User: The target is a DUF2635 domain-containing protein from Pseudomonadota.

Target sequence: MRVYPAPGLLCRDPVKKDLLPESGRDVSDNDLFWQRRLADGDVVTTPPKSTSAVTSATFRSNDE

Starting antibody Fv, numbered sequentially along each chain: VH: QVQLVQSGAEVKKPGASVKVSCKAFGYTFTSYKMHWVRQAPGQGLEWVGWIYPGNGKTRYAQKFQGRVTMTRDTSISTAYMELSRLRSDDTAVYYCARLLNHEYDAFDSWGQGTMVTVSS VL: DIQMTQSPSSVSASVGDRVTIACQASQYIYDWLNWYQQRPGKAPQLLIYAAENLHSGVPSRFSGSGSGTDFTLTINSLQPEDFATYYCQQTYDSSYTFGGGTKLEIK

Structure prediction before any mutation:
């Protein structure tokens, strides 16, 4: 799956130790860390809007 | 300067419910997850759950699933934790704690704690 | 759930001593490990985040080390105000598990 940081949030990659880029990153569907982040709503699988949506802090969360 | 101010001590009977409040000051309430952690007398720390005030999303420890409800009122920057069907082993100090947020899941600010006593 | 094992459960030491507290995770958690100090009658306070990063305002005599499953908190030159209980916490998975605590007593 490809994951993107949710608007207004930062997510640190546990392996690469960088921030998840706004353009997203391909990760394993079976990765427990990224599945937890998805379930918590810290990351999303739909690319966020490229406008000022980051300042809106509106969260699109997927189901657990 | 971040500050979390909790509601006062509660004494309850078994089977009752308790609702603890945590009012936030000095930061954007909707931008940081709020966690709840409890500590029984003489015991260690136990995570209860979190709420994200920006959208109201919650996650609860499995032990509390079905008995705990976390809510918030963004107009007064206040988070709530309600625990139902109380029993004597729910006697504890309940803390709210703010997640450092963004990159780290560290609790950088804590409320003063709310003692909840459950006794017959 | 990821289990966190702290050792020792208590330690007695003198002012000026070096104290080391260990924490072990039941699975690999990279550096997603925090340390907290709790003084008697007080709320916990963050000391170390992401295994090794000193939180703002924490004295430099505190340090954290480790990665993966084995982590250490070190207090160099123990002070009277360091009399407290210390907790590790993992935040790698959704269980946010704390260690059982280490009570540090002054001789």
């Amino acid at each position: 799956m490809r994951v993107y940081p949710a608007p207004g949030l930062l997510c640190r990659d546990p392996v690469k130790k960088d921030l998840l880029p706004e353009s997203g990153r391909d990760v394993s569907d079976n990765d427990l860390f990224w599945q937890r982040r998805l379930a918590d709503g810290d990351v999303v699988t739909t690319p966020p809007k490229s406008t000022s949506a980051v300042t809106s802090a509106t969260f699109r969360s997927n189901d657990e | 300067q971040v500050q979390l101010v909790q509601s006062g001590a509660e004494v309850k009977k078994p089977g009752a419910s308790v609702k603890v409040s945590c009012k936030a000051f000095g930061y954007t309430f909707t931008s940081y997850k709020m966690h709840w952690v409890r500590q029984a007398p003489g015991q260690g720390l136990e995570w209860v759950g979190w709420i994200y005030p920006g959208n109201g999303k919650t996650r609860y420890a499995q032990k509390f699933q079905g008995r705990v409800t976390m809510t918030r009122d963004t107009s007064i920057s206040t988070a709530y934790m309600e625990l139902s069907r109380l029993r004597s082993d729910d006697t504890a100090v309940y803390y709210c704690a703010r997640l450092l947020n963004h990159e780290y899941d560290a609790f950088d600010s804590w409320g003063q704690g709310t003692m909840v006593t459950v006794s017959s | 759930d990821i289990q966190m094992t702290q050792s020792p459960s208590s330690v007695s030491a003198s002012v000026g001593d070096r104290v080391t507290i260990a924490c072990q995770a039941s699975q690999y958690i990279y550096d997603w490990l925090n340390w907290y100090q709790q003084r008697p009658g007080k709320a916990p306070q963050l000391l170390i985040y992401a295994a090794e990063n000193l939180h703002s305002g924490v004295p430099s005599r505190f340090s954290g080390s480790g990665s993966g499953t084995d982590f250490t908190l070190t207090i160099n030159s123990l002070q009277p105000e360091d009399f407290a209980t210390y907790y590790c916490q993992q935040t790698y998975d959704s269980s946010y598990t704390f260690g059982g605590g280490t009570k540090l007593e002054i001789k």

Advisor: All structures and binding effects here are computed predictions that experiments would have to confirm.

User: What does VH Y52->L / VL D93->G / VL Y96->F do?

Advisor: VH Y52 grazes target L9, while VL D93 brushes target R36 and VL Y96 hydrogen-bonds to it. Predicted binding is essentially unchanged, so the start remains the parent sequence. VH L52 has no steady contact, VL F96 packs against target R36, and the VL G93 backbone hydrogen-bonds to that arginine, perhaps offsetting the lost hydroxyl.

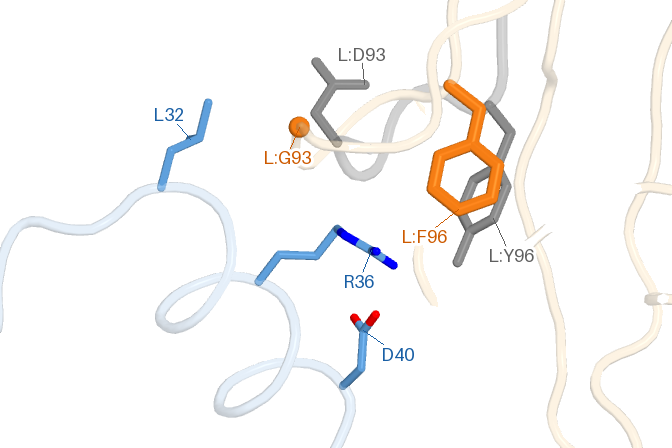
VL D93->G / VL Y96->F near target L32, R36 and D40, with old side chains gray, new ones orange and target residues blue. Only one of the repeated predictions is pictured each time, with dashes for its possible hydrogen bonds; the discussion ignores those that don't recur across predictions.

User: And VH H102->I / VL W32->Y?

Advisor: VH H102 rests on target L10, and VL W32 on target R12, P14, F33 and R37. Predicted affinity is about the same, and neither swap is kept. VH I102 touches target L9 and L10, while VL Y32 loses target R37 but hydrogen-bonds to the R12 backbone. A smaller ring seems tolerable there.

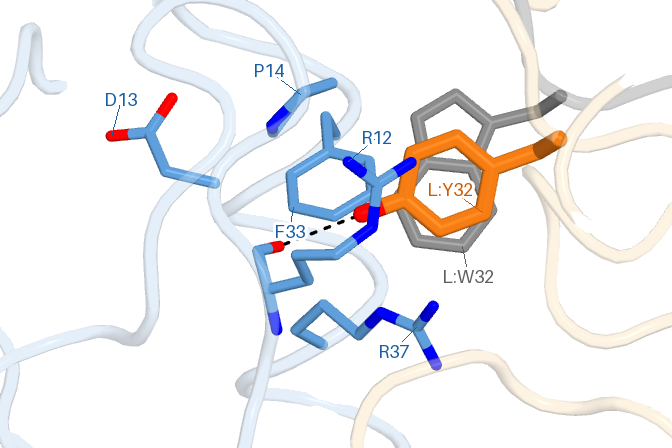
VL W32->Y beside target R12, P14, F33 and R37.

User: What about VH N55->A / VH R59->N?

Advisor: VH N55 has no lasting contact, whereas VH R59 forms a salt bridge with target D40. Predicted affinity is lower. No reliable pose emerges, but losing the charge pair is a plausible cause.

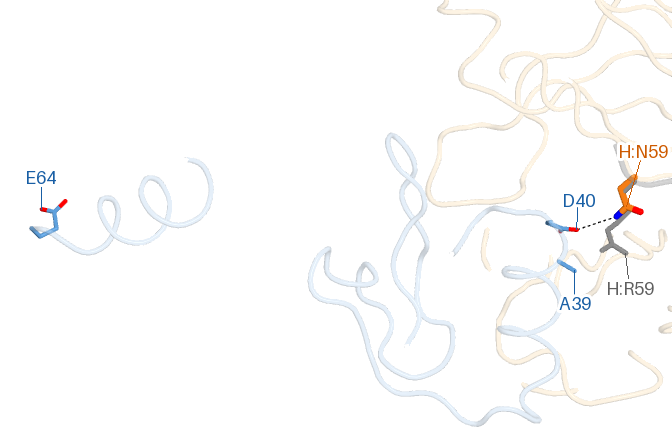
VH R59->N near target A39, D40 and E64.

User: How does VH Y104->T / VL D93->N / VL S94->N fare?

Advisor: VH Y104 lies against target R12, and both VL residues skim target R36. The calculation strongly disfavors this variant and leaves its placement uncertain. Threonine may cover the arginine less well than a ring does, though no swap is isolated.

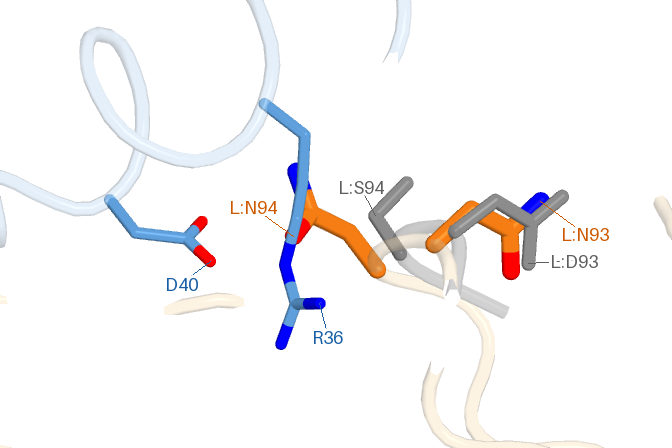
VL D93->N / VL S94->N overlaid on the parent pose, near target R36 and D40.

User: What happens with VH D105->Y / VL Y30->N / VL D31->Y?

Advisor: VH D105 salt-bridges target R36 and R37, VL D31 does likewise with target R12 and K17, and VL Y30 covers target P14 and V15. Predicted binding is reduced. The new contacts are unresolved, but removing both acids probably deprives those basic residues of partners.

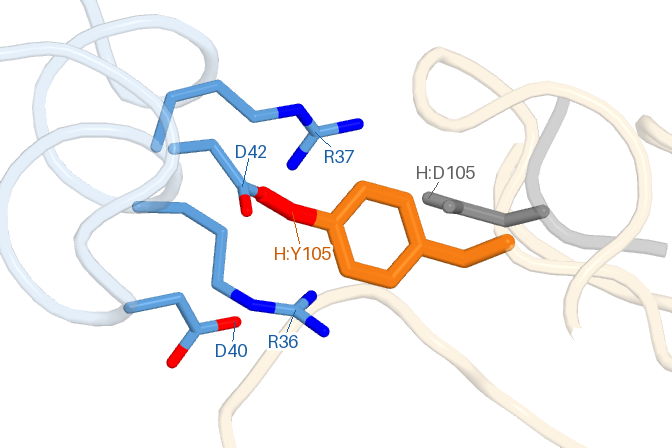
VH D105->Y among target R36, R37, D40 and D42.

User: And VH H102->V / VL Y96->L?

Advisor: VH H102 touches target L10, and VL Y96 hydrogen-bonds to target R36. The variant is inferior by the score, with no dependable structure. Since isoleucine and phenylalanine are tolerated at these respective sites, losing the VL ring is a reasonable suspect.

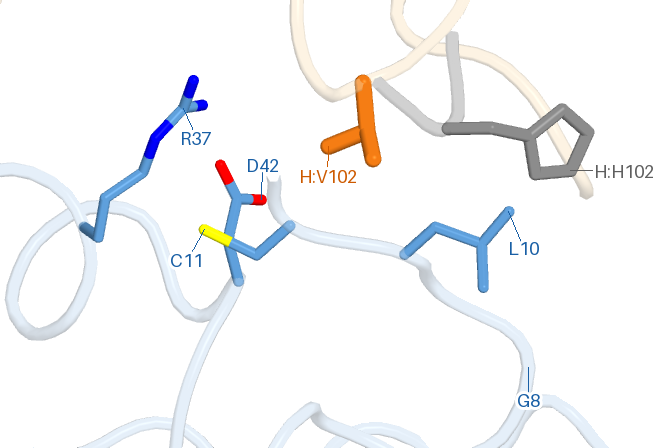
VH H102->V overlaid on the parent pose, near target L10, R37 and D42.

User: What does VL Y30->D / VL A50->Y / VL Y96->N give?

Advisor: VL Y30 sits on target P14 and V15, VL A50 just reaches target R12, and VL Y96 bonds to target R36. The swaps are predicted to destabilize the complex. The geometry is unclear, so lost aromatic packing and crowding at VL 50 are only possibilities.

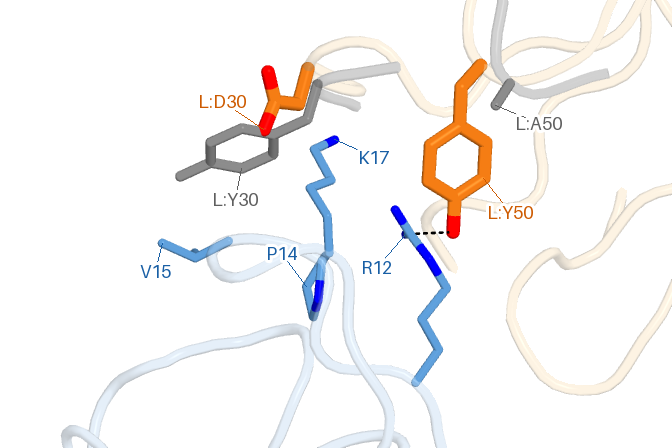
VL Y30->D / VL A50->Y near target R12, P14, V15 and K17.

User: How about VH R59->H / VH D105->W / VL Y92->E?

Advisor: VH R59 pairs with target D40, and VH D105 with target R36 and R37. VL Y92 contacts target P14 and F33, and its backbone bonds to target R36. Predicted affinity is lower, and the binding mode is unsettled. Broken salt bridges or a charge beside nonpolar residues could be responsible.

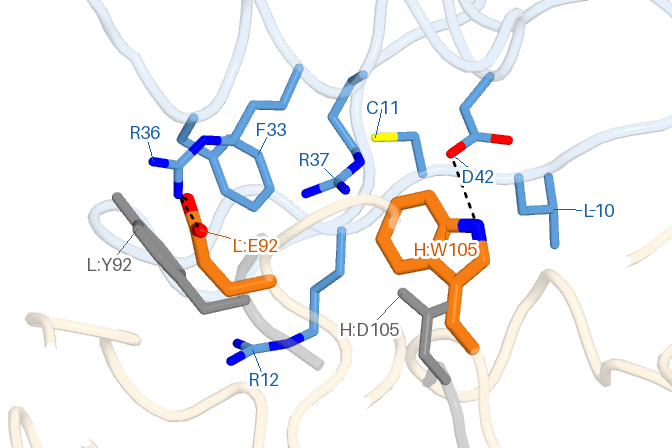
VH D105->W / VL Y92->E with target R12, F33, R36 and R37.

User: And VH W50->R / VH N55->S / VL D31->E?

Advisor: VH W50 leans on target D40, VH N55 has no regular partner, and VL D31 bridges target R12 and K17. The calculation disfavors the variant without settling on a pose. VL E31 keeps the charge, so the missing tryptophan may matter more, although the longer acid could also fit poorly.

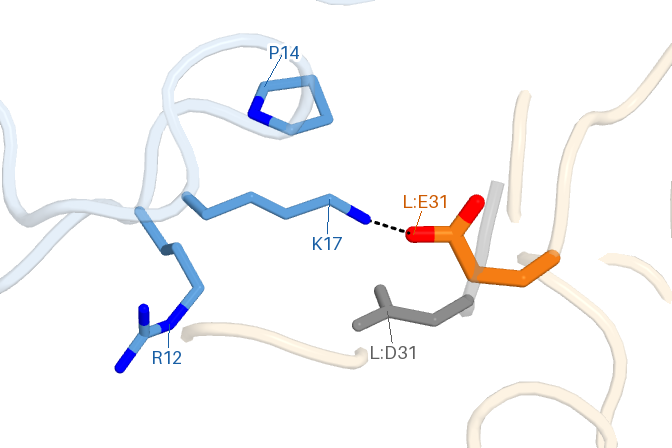
VL D31->E beside target R12, P14 and K17.

User: What comes of VH D105->Q / VL Y30->V / VL D31->W?

Advisor: The two acids engage target R36, R37, R12 and K17, while VL Y30 covers target P14 and V15. Predicted binding is greatly reduced. No contacts can be assigned with confidence, but neutralizing both acids again seems costly.

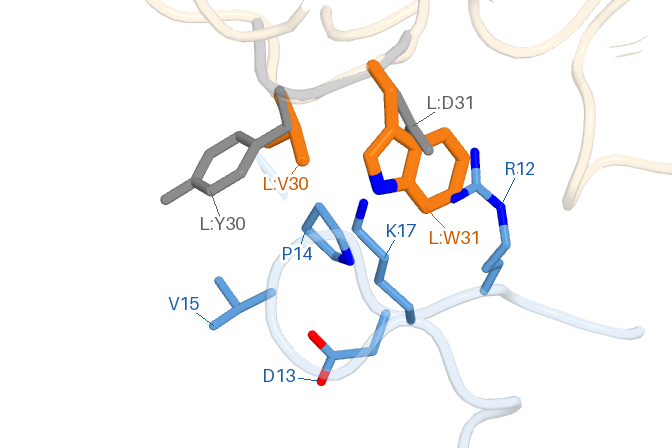
VL Y30->V / VL D31->W overlaid on the parent pose, near target R12, P14, V15 and K17.

User: What about VH D105->E / VL W32->F?

Advisor: VH D105 bridges target R36 and R37, and VL W32 touches target R12, P14, F33 and R37. Predicted affinity is much higher, and this variant becomes the parent sequence.

In a shifted pose, VH E105 keeps both salt bridges despite approaching the negative target D42. VL F32 retains target R12, P14 and F33, and the VH E103 backbone gains a hydrogen bond to target R12. A longer acid and a smaller ring may let the loops seat better, but neither swap can be credited alone.

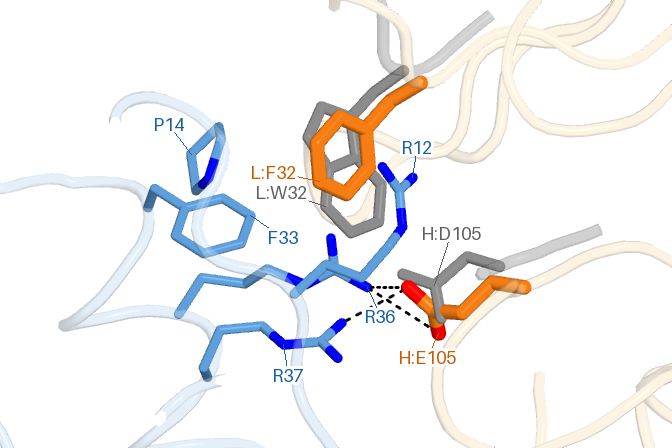
VH D105->E / VL W32->F with target R12, P14, F33, R36 and R37.

User: How does VH Y52->L / VH H102->S / VL Y96->W fare?

Advisor: VH Y52 grazes target L9, VH H102 now contacts target L9 and L10, and VL Y96 hydrogen-bonds to target R36. The swaps are predicted to stabilize the complex, and all join the parent sequence.

The pose moves again. VH S102 touches target L9, hydrogen-bonds to the L10 backbone, and uses its own backbone to bond to target R37. VL W96 lies against target R36, while VH L52 makes no steady contact. Target D40 loses its packing with VH K57 but gains hydrogen bonds from VH K33 and VH W50. The added polar contacts and a broad ring against arginine may together explain the gain.

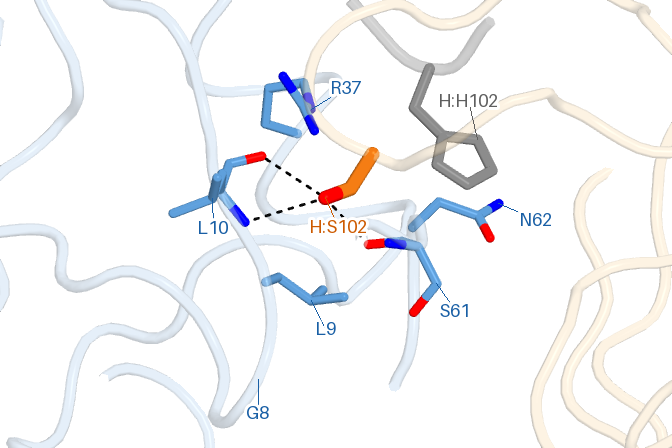
VH H102->S near target L9, L10 and R37.

User: And VH L99->Q / VL Y92->D / VL S94->W?

Advisor: VH L99 brushes target N62, VL Y92 covers target P14 and F33, and VL S94 meets target R36. This variant is far inferior by the score and cannot be placed reliably. Aspartate probably suits the nonpolar patch poorly, and tryptophan may crowd the arginine.

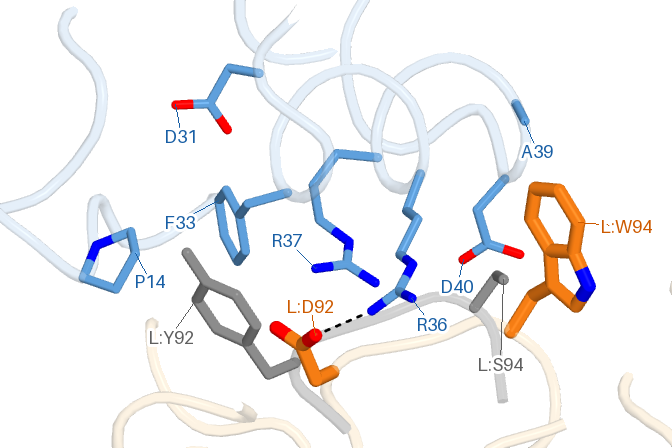
VL Y92->D / VL S94->W near target P14, F33, R36 and D40.

User: What does VH K57->L / VH R59->Y / VL S94->P do?

Advisor: VH K57 hydrogen-bonds to the target A39 backbone. VH R59 bridges target D40 and, like VL S94, touches target R36. Predicted affinity is much lower.

The binder shifts, leaving VH L57 unengaged, VH Y59 just reaching target A39, and VL P94 against target R36 and D40. VL D93 gains a salt bridge to target R36, apparently too little to replace the bonds that target D40 loses with VH R59 and VH W50.

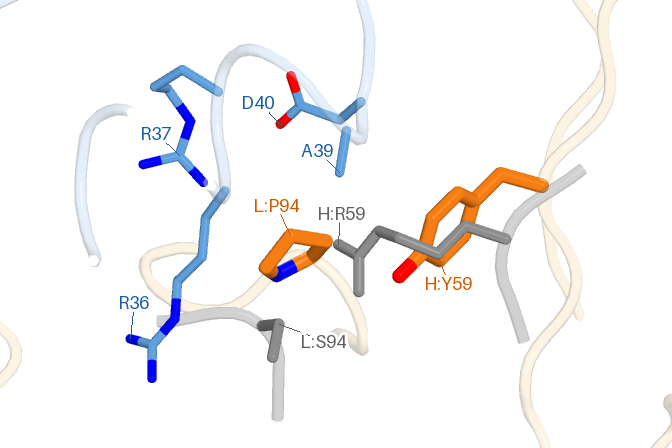
VH R59->Y / VL S94->P beside target R36, R37, A39 and D40.

User: What happens with VH W50->N / VL D31->Q / VL Y92->N?

Advisor: VH W50 packs against and bonds to target D40, VL D31 pairs with target R12, and VL Y92 rests on target P14 and F33. Predicted binding is sharply reduced. Without a trustworthy structure, the loss of two rings and a charge is only a likely explanation.

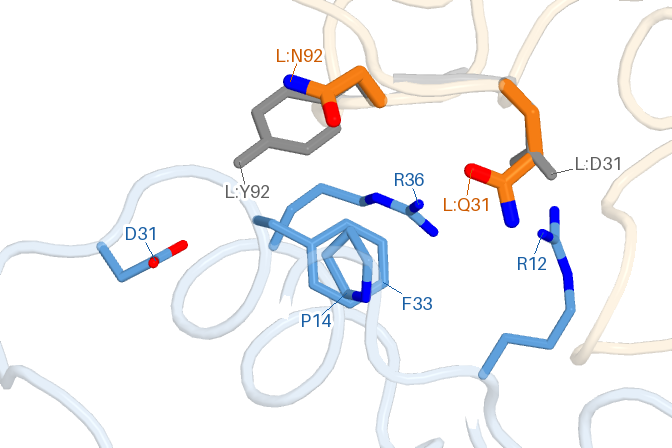
VL D31->Q / VL Y92->N overlaid on the parent pose, near target R12, P14 and F33.

User: And VH K33->T / VL Y92->R?

Advisor: VH K33 salt-bridges target D42 and bonds to the D40 backbone, while VL Y92 covers target P14 and F33. The pair is heavily disfavored by the calculation.

In the altered pose, VH T33 has no steady partner, and VL R92 keeps target F33 and makes a backbone bond to target R37 but leaves P14. VH R59 reaches target D42, yet VH W50 and VH K57 lose their contacts, suggesting that the network around target D40 is disrupted.

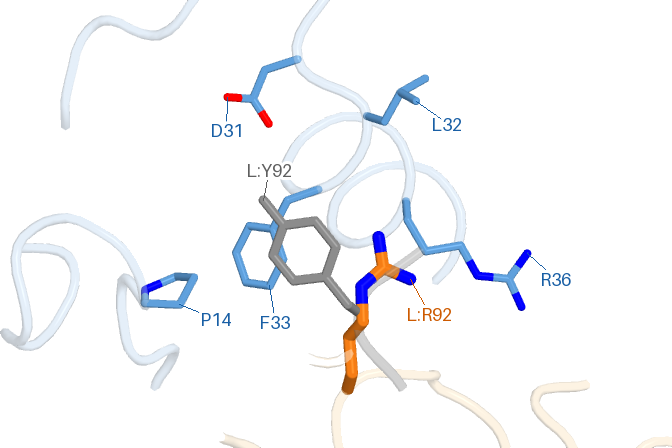
VL Y92->R near target P14, L32, F33 and R36.

User: How about VH S31->Y / VH R59->F / VH S102->T?

Advisor: VH S31 has no consistent contact, VH R59 bridges target D40 and touches R36, and VH S102 engages target L9, L10 and R37. The swaps are predicted to destabilize the complex severely.

VH Y31 meets target F59, and VH T102 keeps the serine's contacts while adding target D42. The new VH F59 engages nothing steadily, and VH W50 loses its hydrogen bond to target D40. A poorer hold on that aspartate seems the likeliest cause.

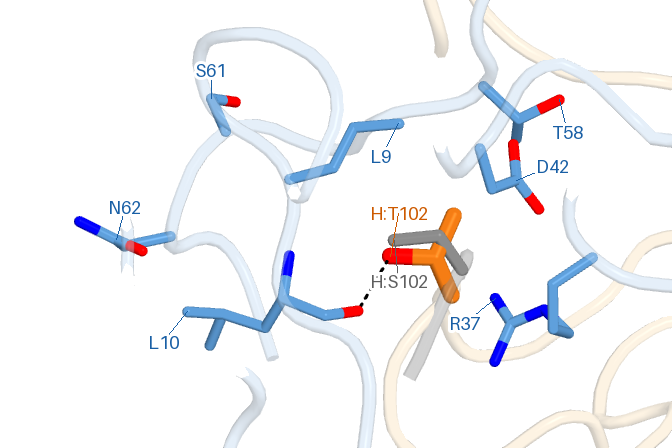
VH S102->T near target L9, L10, R37 and D42.

User: Which design comes out best, and what does this target want from a binder?

Advisor: The best carries VH Y52->L / VH H102->S / VH D105->E / VL W32->F / VL Y96->W, and its predicted affinity is far higher than that of the start.

Its sequence: VH: QVQLVQSGAEVKKPGASVKVSCKAFGYTFTSYKMHWVRQAPGQGLEWVGWILPGNGKTRYAQKFQGRVTMTRDTSISTAYMELSRLRSDDTAVYYCARLLNSEYEAFDSWGQGTMVTVSS VL: DIQMTQSPSSVSASVGDRVTIACQASQYIYDFLNWYQQRPGKAPQLLIYAAENLHSGVPSRFSGSGSGTDFTLTINSLQPEDFATYYCQQTYDSSWTFGGGTKLEIK

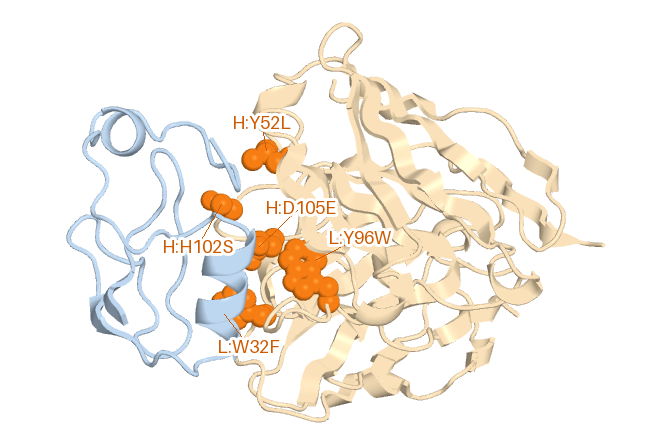
The final complex, with the target pale blue, the binder pale orange and side chains that differ from the start as orange spheres.

The predictions favor acids facing the target's arginines: glutamate at VH 105 for R36 and R37, and aspartate at VL 31 for R12. Target D40 and D42 call for the opposite charge, supplied by VH R59 and VH K33, with VH W50 adding packing and a hydrogen bond.

They also favor aromatic rings at VL 30, 32 and 92 over the target patch of P14, V15 and F33, at VL 96 against target R36, and at VH 104 against target R12. At VH 102, a small polar serine suits the target L10 backbone.

The calculations argue against neutralizing those acids, replacing VH R59 or VH K33, and trading those rings for nonaromatic side chains. Because every variant combines swaps, each single-position preference remains an inference.